# Side-chain replacements in a minibinder against a cytochrome c biogenesis protein

A lone tryptophan stood amid the largely hydrophobic helical stretch that formed most of the binding site, with a pair of loop arginines and a short strand toward one end. The target was a cytochrome c-type biogenesis protein H Ig-like domain-containing protein from unclassified Elusimicrobiota.

Target sequence: MLRKLTLLLLLAAAVFAGWKFGYQAALRYFFRVSGTVSVRPDLLNALPGANSMLFVVVRNSGGVPVAVKKIINPAFPARFEMGPSNLIMPDLLTRRIYLEAALNTHGQLGENRRGDLRGELSSGAAIISKGLSVTLDTRIK

The binder had 66 residues, arranged in two helices.

Starting sequence: MEETLEKFEKDIAQLPINPLAEAAETLEKNGGDISEEELASILASFFGRLGAVFLEFKKKVDAYNN

Co-folded model of the target and the binder:
Amino acid sequence: MLRKLTLLLLLAAAVFAGWKFGYQAALRYFFRVSGTVSVRPDLLNALPGANSMLFVVVRNSGGVPVAVKKIINPAFPARFEMGPSNLIMPDLLTRRIYLEAALNTHGQLGENRRGDLRGELSSGAAIISKGLSVTLDTRIK
Amino acid sequence: MEETLEKFEKDIAQLPINPLAEAAETLEKNGGDISEEELASILASFFGRLGAVFLEFKKKVDAYNN
Repeated sequence: MLRKLTLLLLLAAAVFAGWKFGYQAALRYFFRVSGTVSVRPDLLNALPGANSMLFVVVRNSGGVPVAVKKIINPAFPARFEMGPSNLIMPDLLTRRIYLEAALNTHGQLGENRRGDLRGELSSGAAIISKGLSVTLDTRIK
Repeated sequence: MEETLEKFEKDIAQLPINPLAEAAETLEKNGGDISEEELASILASFFGRLGAVFLEFKKKVDAYNN
């Protein structure tokens, strides 16, 4: 009786662990997005001359930031590649993600200040995507 | 890749059903008993299926990245 219960509990635990952690581990392991960030031509004169930071942010389907890359003093068009090392919230990664970019001189990612530039991918993307194109098309007033 | 990810998610979500059904069938056949060998077989089958799902997904990811 007790030995059989122990074996059945071990079976249940092994199945649960394989199921629960297998999907998330795969998402984290295979996460890779790449592309370019461009500036809309009418905003080229709004680019800061120095000390700018480009943040490429990946959000999950619930809007939570799960990956970030910072590029200091970017030259546009700016290429980026993000992988598992860029994940800040790997357990919250979802199969569809949303990409955005922000250019500022103050280094504060979650804060909009006058003169910051922003852009986002028009629709969601898979966690494994290449050739993504994001355009900085919004200037914060 | 979105279709591939959706299939992978669905396949993973369905995986636990098989070992539970197999254990229930075995218990019925054996009059409420199950051996260590039968449990090991069910567990091996589960991880074999998990591996197959992962391998199929990995093949598609590798093809995309190439």

All structures and binding effects described here were computed, and none was measured. Each mutant was made from the best design so far, called the parent sequence, and succeeded it only if it ranked higher. Residues belong to the binder unless assigned to the target.

## Asparagine in place of Leu39

Leu39, in the second helix, lay against target Leu7 and Leu8. Following its replacement with asparagine, the target was predicted to be bound less well than by the parent sequence. No reliable model of the complex emerged. A polar amide probably made a poor partner for two leucines.

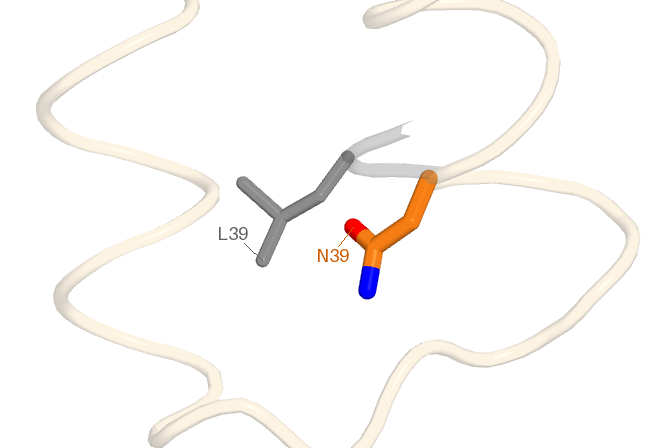
Asparagine (orange) in place of Leu39 (gray), with the old binder overlaid on the new pose and no target residue (blue in other close-ups) near enough to draw. Here and below, any dashes link polar atoms that lie close in one sampled model; some don't hold up in repeat predictions, and the text doesn't count them.

## Tyrosine in place of Glu6, alanine in place of Phe54

Glu6, in the first helix, touched target Arg95, and Phe54, in the second, touched target Ala26. The mutant with tyrosine and alanine at these positions was expected to bind less avidly than the parent sequence. Its placement was uncertain. Losing either an acid near arginine or a broad hydrophobic ring could have been responsible.

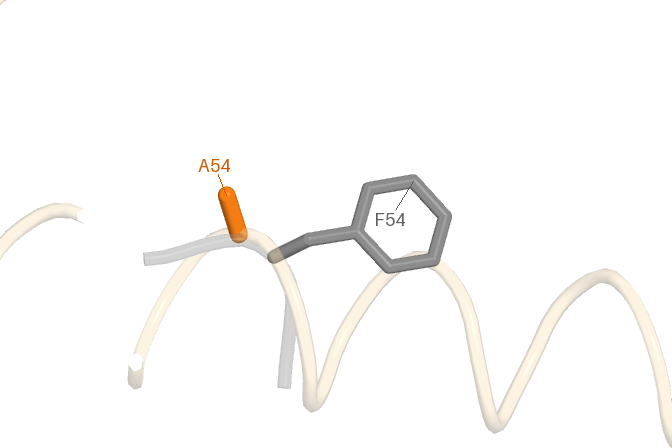
Alanine in place of Phe54, with the old binder overlaid on the new pose and no target residue in range.

## Aspartate in place of Glu2, lysine in place of Ala63

Glu2 formed a salt bridge with target Arg96, while Ala63, late in the second helix, had no steady target contact. Aspartate and lysine here, when compared with the parent sequence, produced roughly equivalent predicted binding. The shorter acid kept the bridge and Lys63 stayed clear of the target, which probably explained the tolerance.

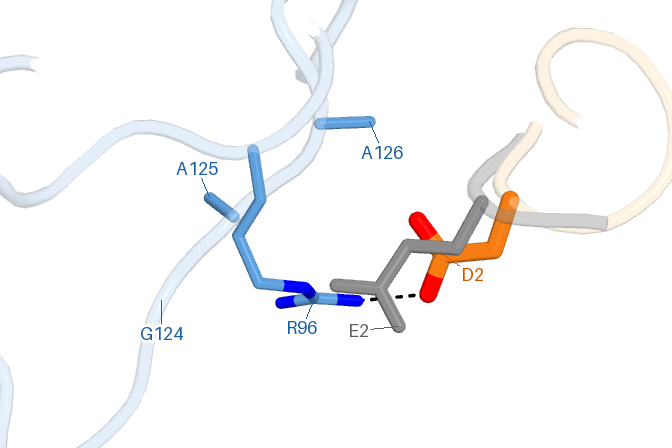
Aspartate in place of Glu2, with target Arg96 and Ala126.

## Aspartate in place of Glu6, phenylalanine in place of Leu20

Aspartate replaced Glu6, which rested against target Arg95, and phenylalanine replaced Leu20, a first-helix residue without a steady target partner. Predicted binding was enhanced, and this mutant became the parent sequence.

Asp6 formed a salt bridge with target Arg95, and Phe20 reached target Ala12 and Val15. Glu2 gained a salt bridge and a backbone hydrogen bond to the same arginine, and Glu9 a hydrogen bond to target Tyr23, although Leu5 and Phe47 each lost some contact. Better charge pairing or added hydrophobic cover may have helped, but the two were not separated.

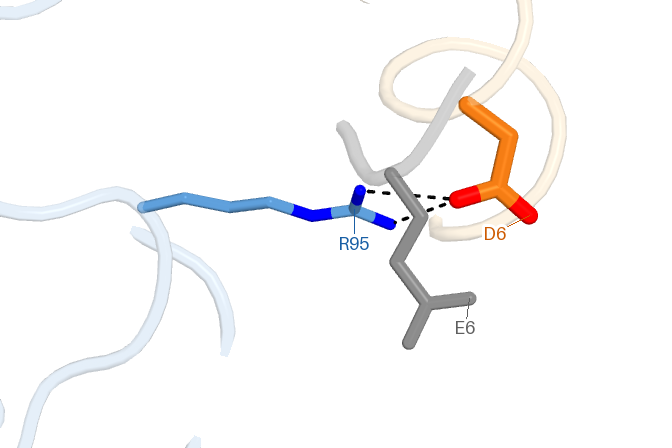
Aspartate in place of Glu6, with target Arg95.

## Tyrosine in place of Gly32, valine in place of Tyr64

Gly32, in the connecting loop, made a backbone hydrogen bond to target Lys4. Tyr64 lay along target Ile128, Ser129 and Lys130, hydrogen bonding to the last. Following their replacement with tyrosine and valine, the target was predicted to be bound far worse than by the parent sequence.

The complex could not be modelled with confidence. The loop may have needed glycine's flexibility, or valine may have been too short to reach the target strand.

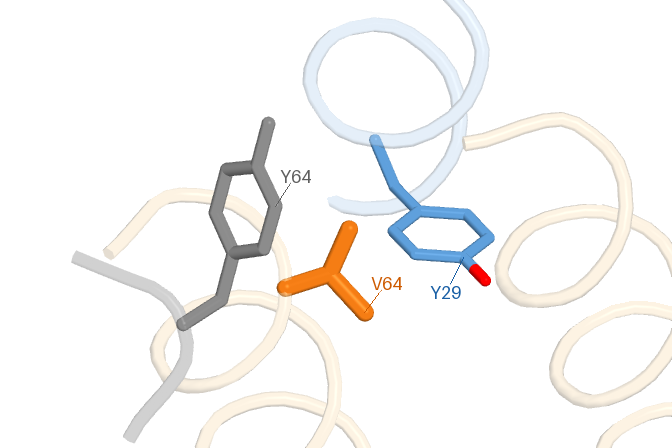
Valine in place of Tyr64, with target Tyr29 and the old binder overlaid on the new pose.

## Tryptophan in place of Leu5, tyrosine in place of Pro16

In the first helix, Leu5 grazed target Arg95 and Ala126, and Pro16 met target Val15 and Trp19. The tryptophan and tyrosine mutant was expected to bind less avidly than the parent sequence.

Trp5 spread over target Tyr23, Ala26, Leu27, Arg95, Ile127 and Ile128. However, Tyr16 kept only target Val15, Ile12 lost its backbone hydrogen bond to target Trp19, and Leu43 and Phe46 parted from target Ala14 and Gly18, respectively. The added bulk apparently gained local contact at the expense of the central fit.

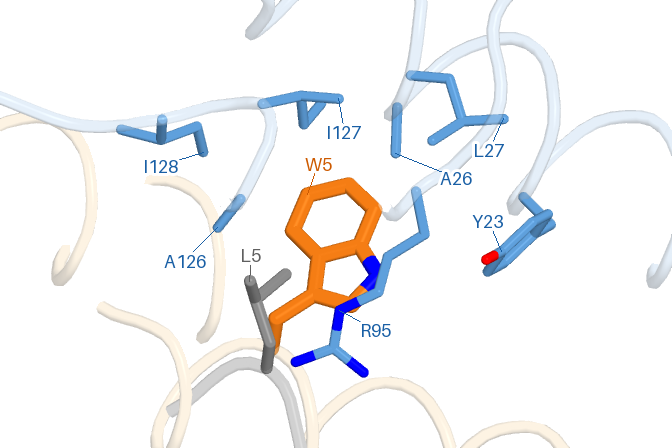
Tryptophan in place of Leu5, with target Tyr23, Ala26, Arg95 and Ile128.

## Valine in place of Leu39

Leu39 now contacted target Leu7 and Leu11. Valine at this position, when compared with the parent sequence, produced far tighter predicted binding and was carried forward.

Val39 touched only target Leu11, and Glu36 lost its salt bridge to target Arg3, but the binder's Leu27 now reached target Leu8. A smaller side chain that, unlike asparagine, remained hydrophobic may have let the helices settle together more comfortably.

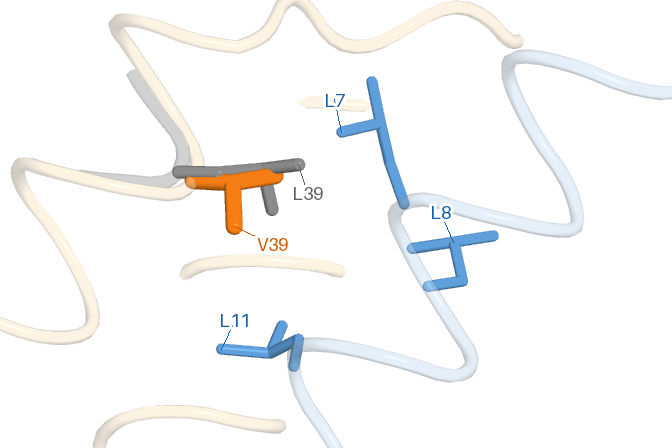
Valine in place of Leu39, with target Leu7, Leu8 and Leu11.

## Lysine in place of Leu27

Lysine replaced Leu27, which sat late in the first helix against target Leu8. Predicted binding was greatly diminished relative to the parent sequence, and no dependable binding arrangement was found. The likely cause was the cost of burying a charge against leucine, perhaps compounded by the nearby positive charge of target Lys4.

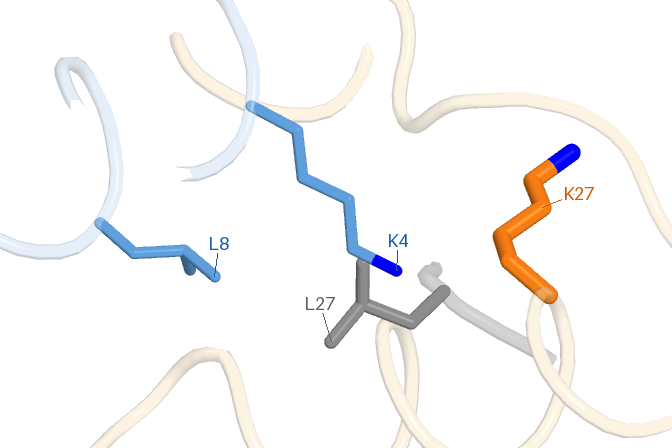
Lysine in place of Leu27, with target Lys4 and Leu8.

## Valine in place of Ile17, leucine in place of Val39

Ile17, in the first helix, made no lasting target contact, while Val39 touched target Leu11. Following their replacement with valine and leucine, the target was predicted to be bound worse than by the parent sequence.

Val17 stayed off the interface, Leu39 regained target Leu7, and the salt bridge from Glu36 to target Arg3 returned. More contact again failed to mean a better design. The earlier single replacement pointed to Leu39 as the cause, although Val17 may have contributed.

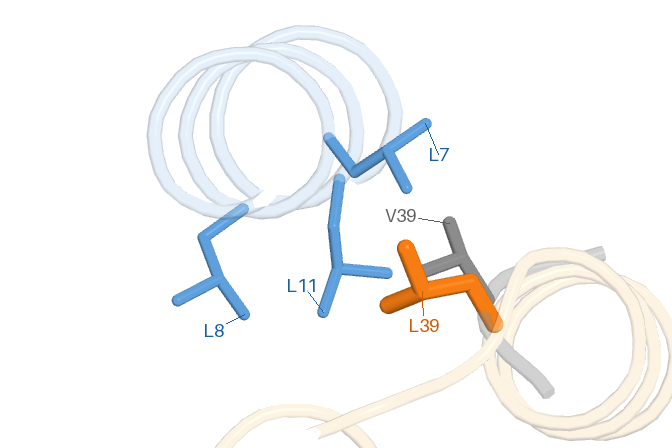
Leucine in place of Val39, with target Leu7, Leu8 and Leu11.

## Phenylalanine in place of Glu2, isoleucine in place of Phe57

Glu2 held target Arg95 by a salt bridge and a backbone hydrogen bond, and Phe57, in the second helix, leaned on target Phe30. The phenylalanine and isoleucine mutant was expected to bind far less avidly than the parent sequence. Its position on the target was unresolved. Removal of the charge pair, the aromatic pair or both could have accounted for the loss.

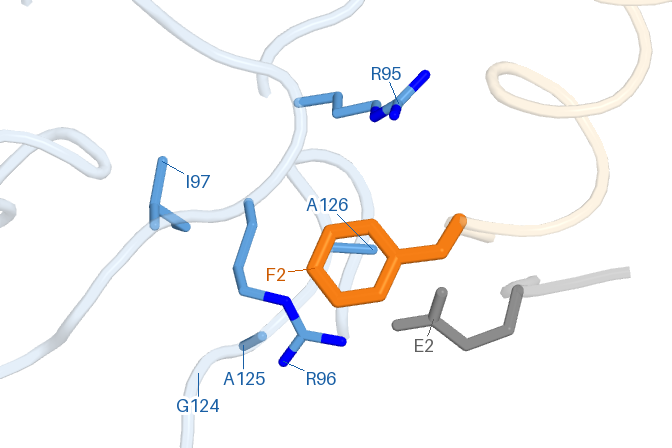
Phenylalanine in place of Glu2, with target Arg95 and Arg96.

## Methionine in place of Ile12, alanine in place of Pro19

Ile12 touched target Tyr23 and made a backbone hydrogen bond to target Trp19, while the binder's Pro19 met target Val15. Methionine and alanine here, when compared with the parent sequence, produced tighter predicted binding, and both were kept.

The old contacts survived, and Met12 also lay against target Trp19. Flexible methionine may have fitted the indole ring better, or removing proline may have steadied the first helix. Neither replacement was tested alone.

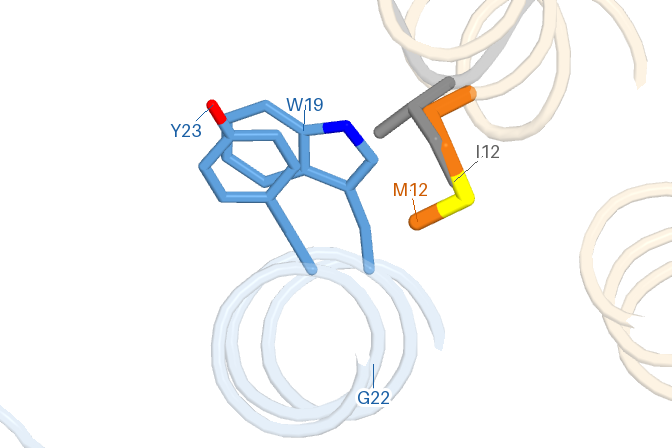
Methionine in place of Ile12, with target Trp19, Gly22 and Tyr23.

## Valine in place of Leu15, aspartate in place of Glu56

Valine replaced Leu15 in the first helix and aspartate replaced Glu56 in the second, where neither old residue steadily engaged the target. Predicted binding was essentially preserved, and the parent sequence stayed. The new residues also lacked target partners, probably explaining the tolerance, although Pro16 slipped from target Val15 and Phe47 from target Gly18.

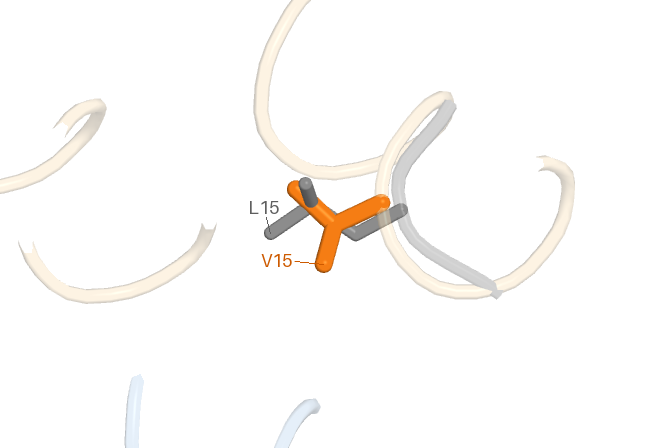
Valine in place of Leu15, with no target residue near enough to draw.

## Aspartate in place of Glu2, threonine in place of Pro16

Glu2 now bridged target Arg95 and Arg96, and Pro16 touched target Val15 and Trp19. Following their replacement with aspartate and threonine, the target was predicted to be bound about as well as by the parent sequence.

Asp2 held only target Arg95, while Thr16 kept both of proline's partners. Target Trp19 lost its hydrogen bond with Met12 and its contact with Phe46. An acid and a compact side chain seemed sufficient at these positions.

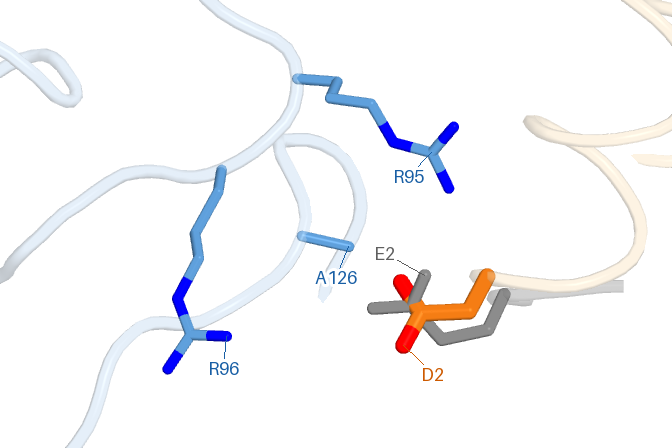
Aspartate in place of Glu2, with target Arg95, Arg96 and Ala126.

## Tryptophan in place of Phe8, arginine in place of Lys58

Phe8, in the first helix, covered target Tyr23 and Ala26, and Lys58, in the second, lay beside target Phe30. The tryptophan and arginine mutant was expected to bind much as the parent sequence did.

Both new residues kept those partners, probably because their chemistry was similar. Trp8 added target Leu27, while Glu2 lost its bridge to target Arg96 and Tyr64 parted from target Ser129.

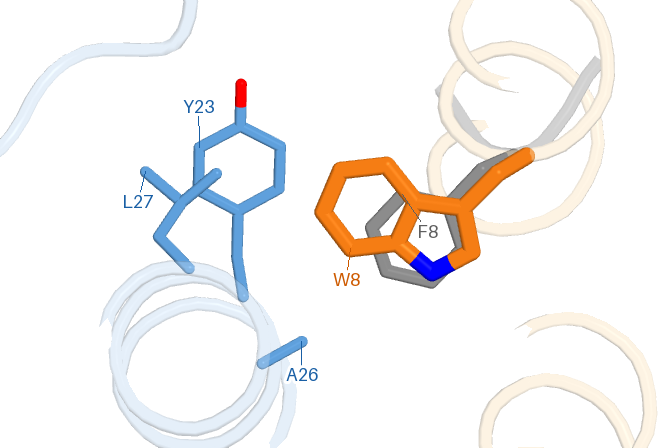
Tryptophan in place of Phe8, with target Tyr23, Ala26 and Leu27.

## Tyrosine in place of Glu9 and of Phe46

Glu9 hydrogen bonded to target Tyr23 and formed a salt bridge with target Arg95. Phe46, in the second helix, covered target Val15, Gly18 and Trp19. Tyrosine at both positions, when compared with the parent sequence, produced looser predicted binding.

Tyr9 touched the same partners without either polar bond. Glu2 lost its bonds to target Arg95, and Leu5 shifted from that arginine to target Ala126 and Ile127. Tyr46 hydrogen bonded to the backbone of target Val15 and Trp19 but kept nonpolar contact only with the valine. Its new bonds probably did not repay the lost charge pairing and hydrophobic cover.

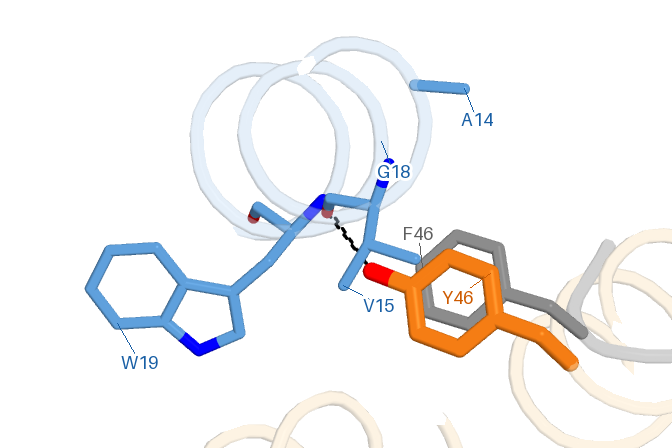
Tyrosine in place of Phe46, with target Val15, Gly18 and Trp19.

## Leucine in place of Ala13 and of Phe20

Leucine replaced both Ala13, which brushed target Trp19, and Phe20, which met target Ala12 and Val15. Predicted binding was preserved at about the level of the parent sequence.

Leu13 settled against target Trp19, while Leu20 had no steady target contact. Either the gain offset the loss, or Phe20 had contributed little when it arrived alongside Asp6.

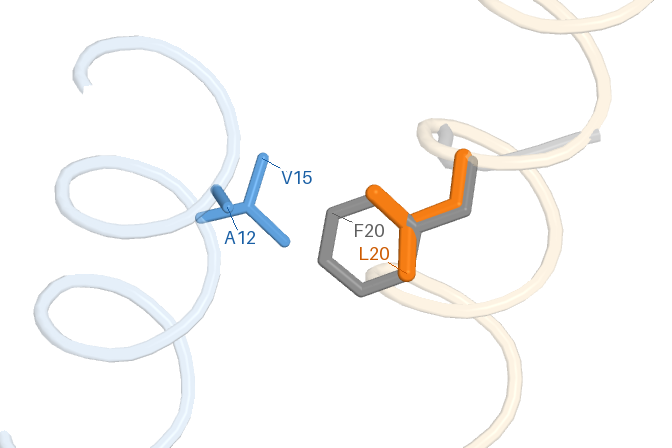
Leucine in place of Phe20, with target Ala12 and Val15.

## Methionine in place of Phe20, leucine in place of Tyr64

Phe20 touched target Ala12 and Val15, and Tyr64 held the target strand from Ile128 to Lys130. Following their replacement with methionine and leucine, the target was predicted to be bound worse than by the parent sequence.

Met20 contacted target Leu11 and Val15, but Leu64 let go of the strand. Because position 20 had tolerated change before, losing Tyr64 seemed the likelier cause.

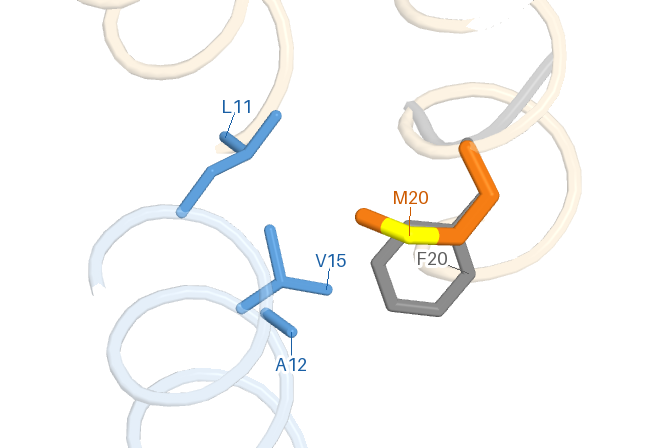
Methionine in place of Phe20, with target Leu11, Ala12 and Val15.

## Asparagine in place of Leu5, tryptophan in place of Tyr64

Leu5 rested on target Arg95, and Tyr64 lay along the target strand, hydrogen bonding to target Lys130 through both backbone and side chain. The asparagine and tryptophan mutant was expected to bind less avidly than the parent sequence.

Trp64 kept the strand contacts except the side-chain hydrogen bond. Asn5 only skimmed target Ala126 and Ile128, and Glu2 lost its bonds to target Arg95 and Arg96. New contacts from Phe57 to target Ile128 and from Lys58 to target Tyr29 apparently did not compensate. Either replacement could have been at fault.

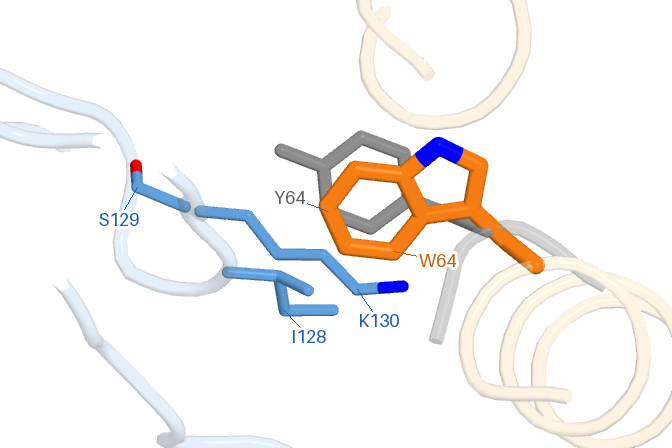
Tryptophan in place of Tyr64, with target Ile128, Ser129 and Lys130.

## The resulting design and what the predictions favored

The best design carried aspartate in place of Glu6, methionine in place of Ile12, alanine in place of Pro19, phenylalanine in place of Leu20 and valine in place of Leu39. Its interface was modelled with confidence, and its predicted binding was far better than that of the starting sequence.

Final sequence: MEETLDKFEKDMAQLPINAFAEAAETLEKNGGDISEEEVASILASFFGRLGAVFLEFKKKVDAYNN

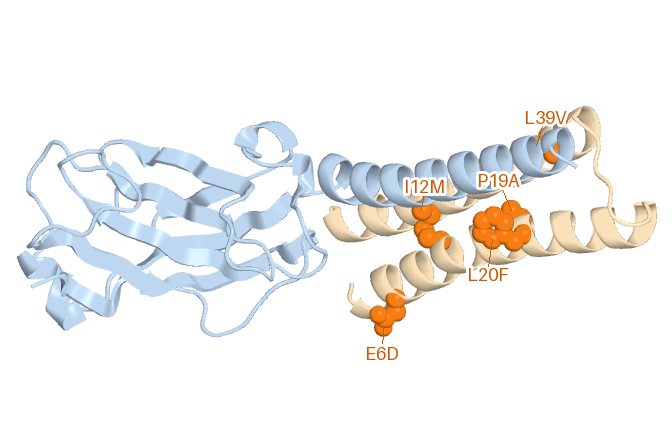
The whole final complex, with the target pale blue, the binder pale orange and side chains that differ from the start as orange spheres.

Along the target's helical stretch, the predictions favored hydrophobic side chains of fitting size. The clearest evidence came from single replacements facing target Leu8 and Leu11: leucine was preferred to lysine at binder position 27, and valine to leucine or asparagine at 39. Farther along, Met12, a compact residue at 16 and Phe46 surrounded target Trp19, an aromatic ring at 8 met target Tyr23, and Phe54 and Phe57 met target Phe30.

Elsewhere, on the less direct evidence of paired replacements, the predictions favored acids at binder positions 2, 6 and 9 around target Arg95, with leucine at 5, and tyrosine at 64 against the target strand. They argued against polar or charged groups facing the target's leucines, aromatic rings in place of those acids, and bulk that added contacts in one place while loosening the fit around the target's tryptophan.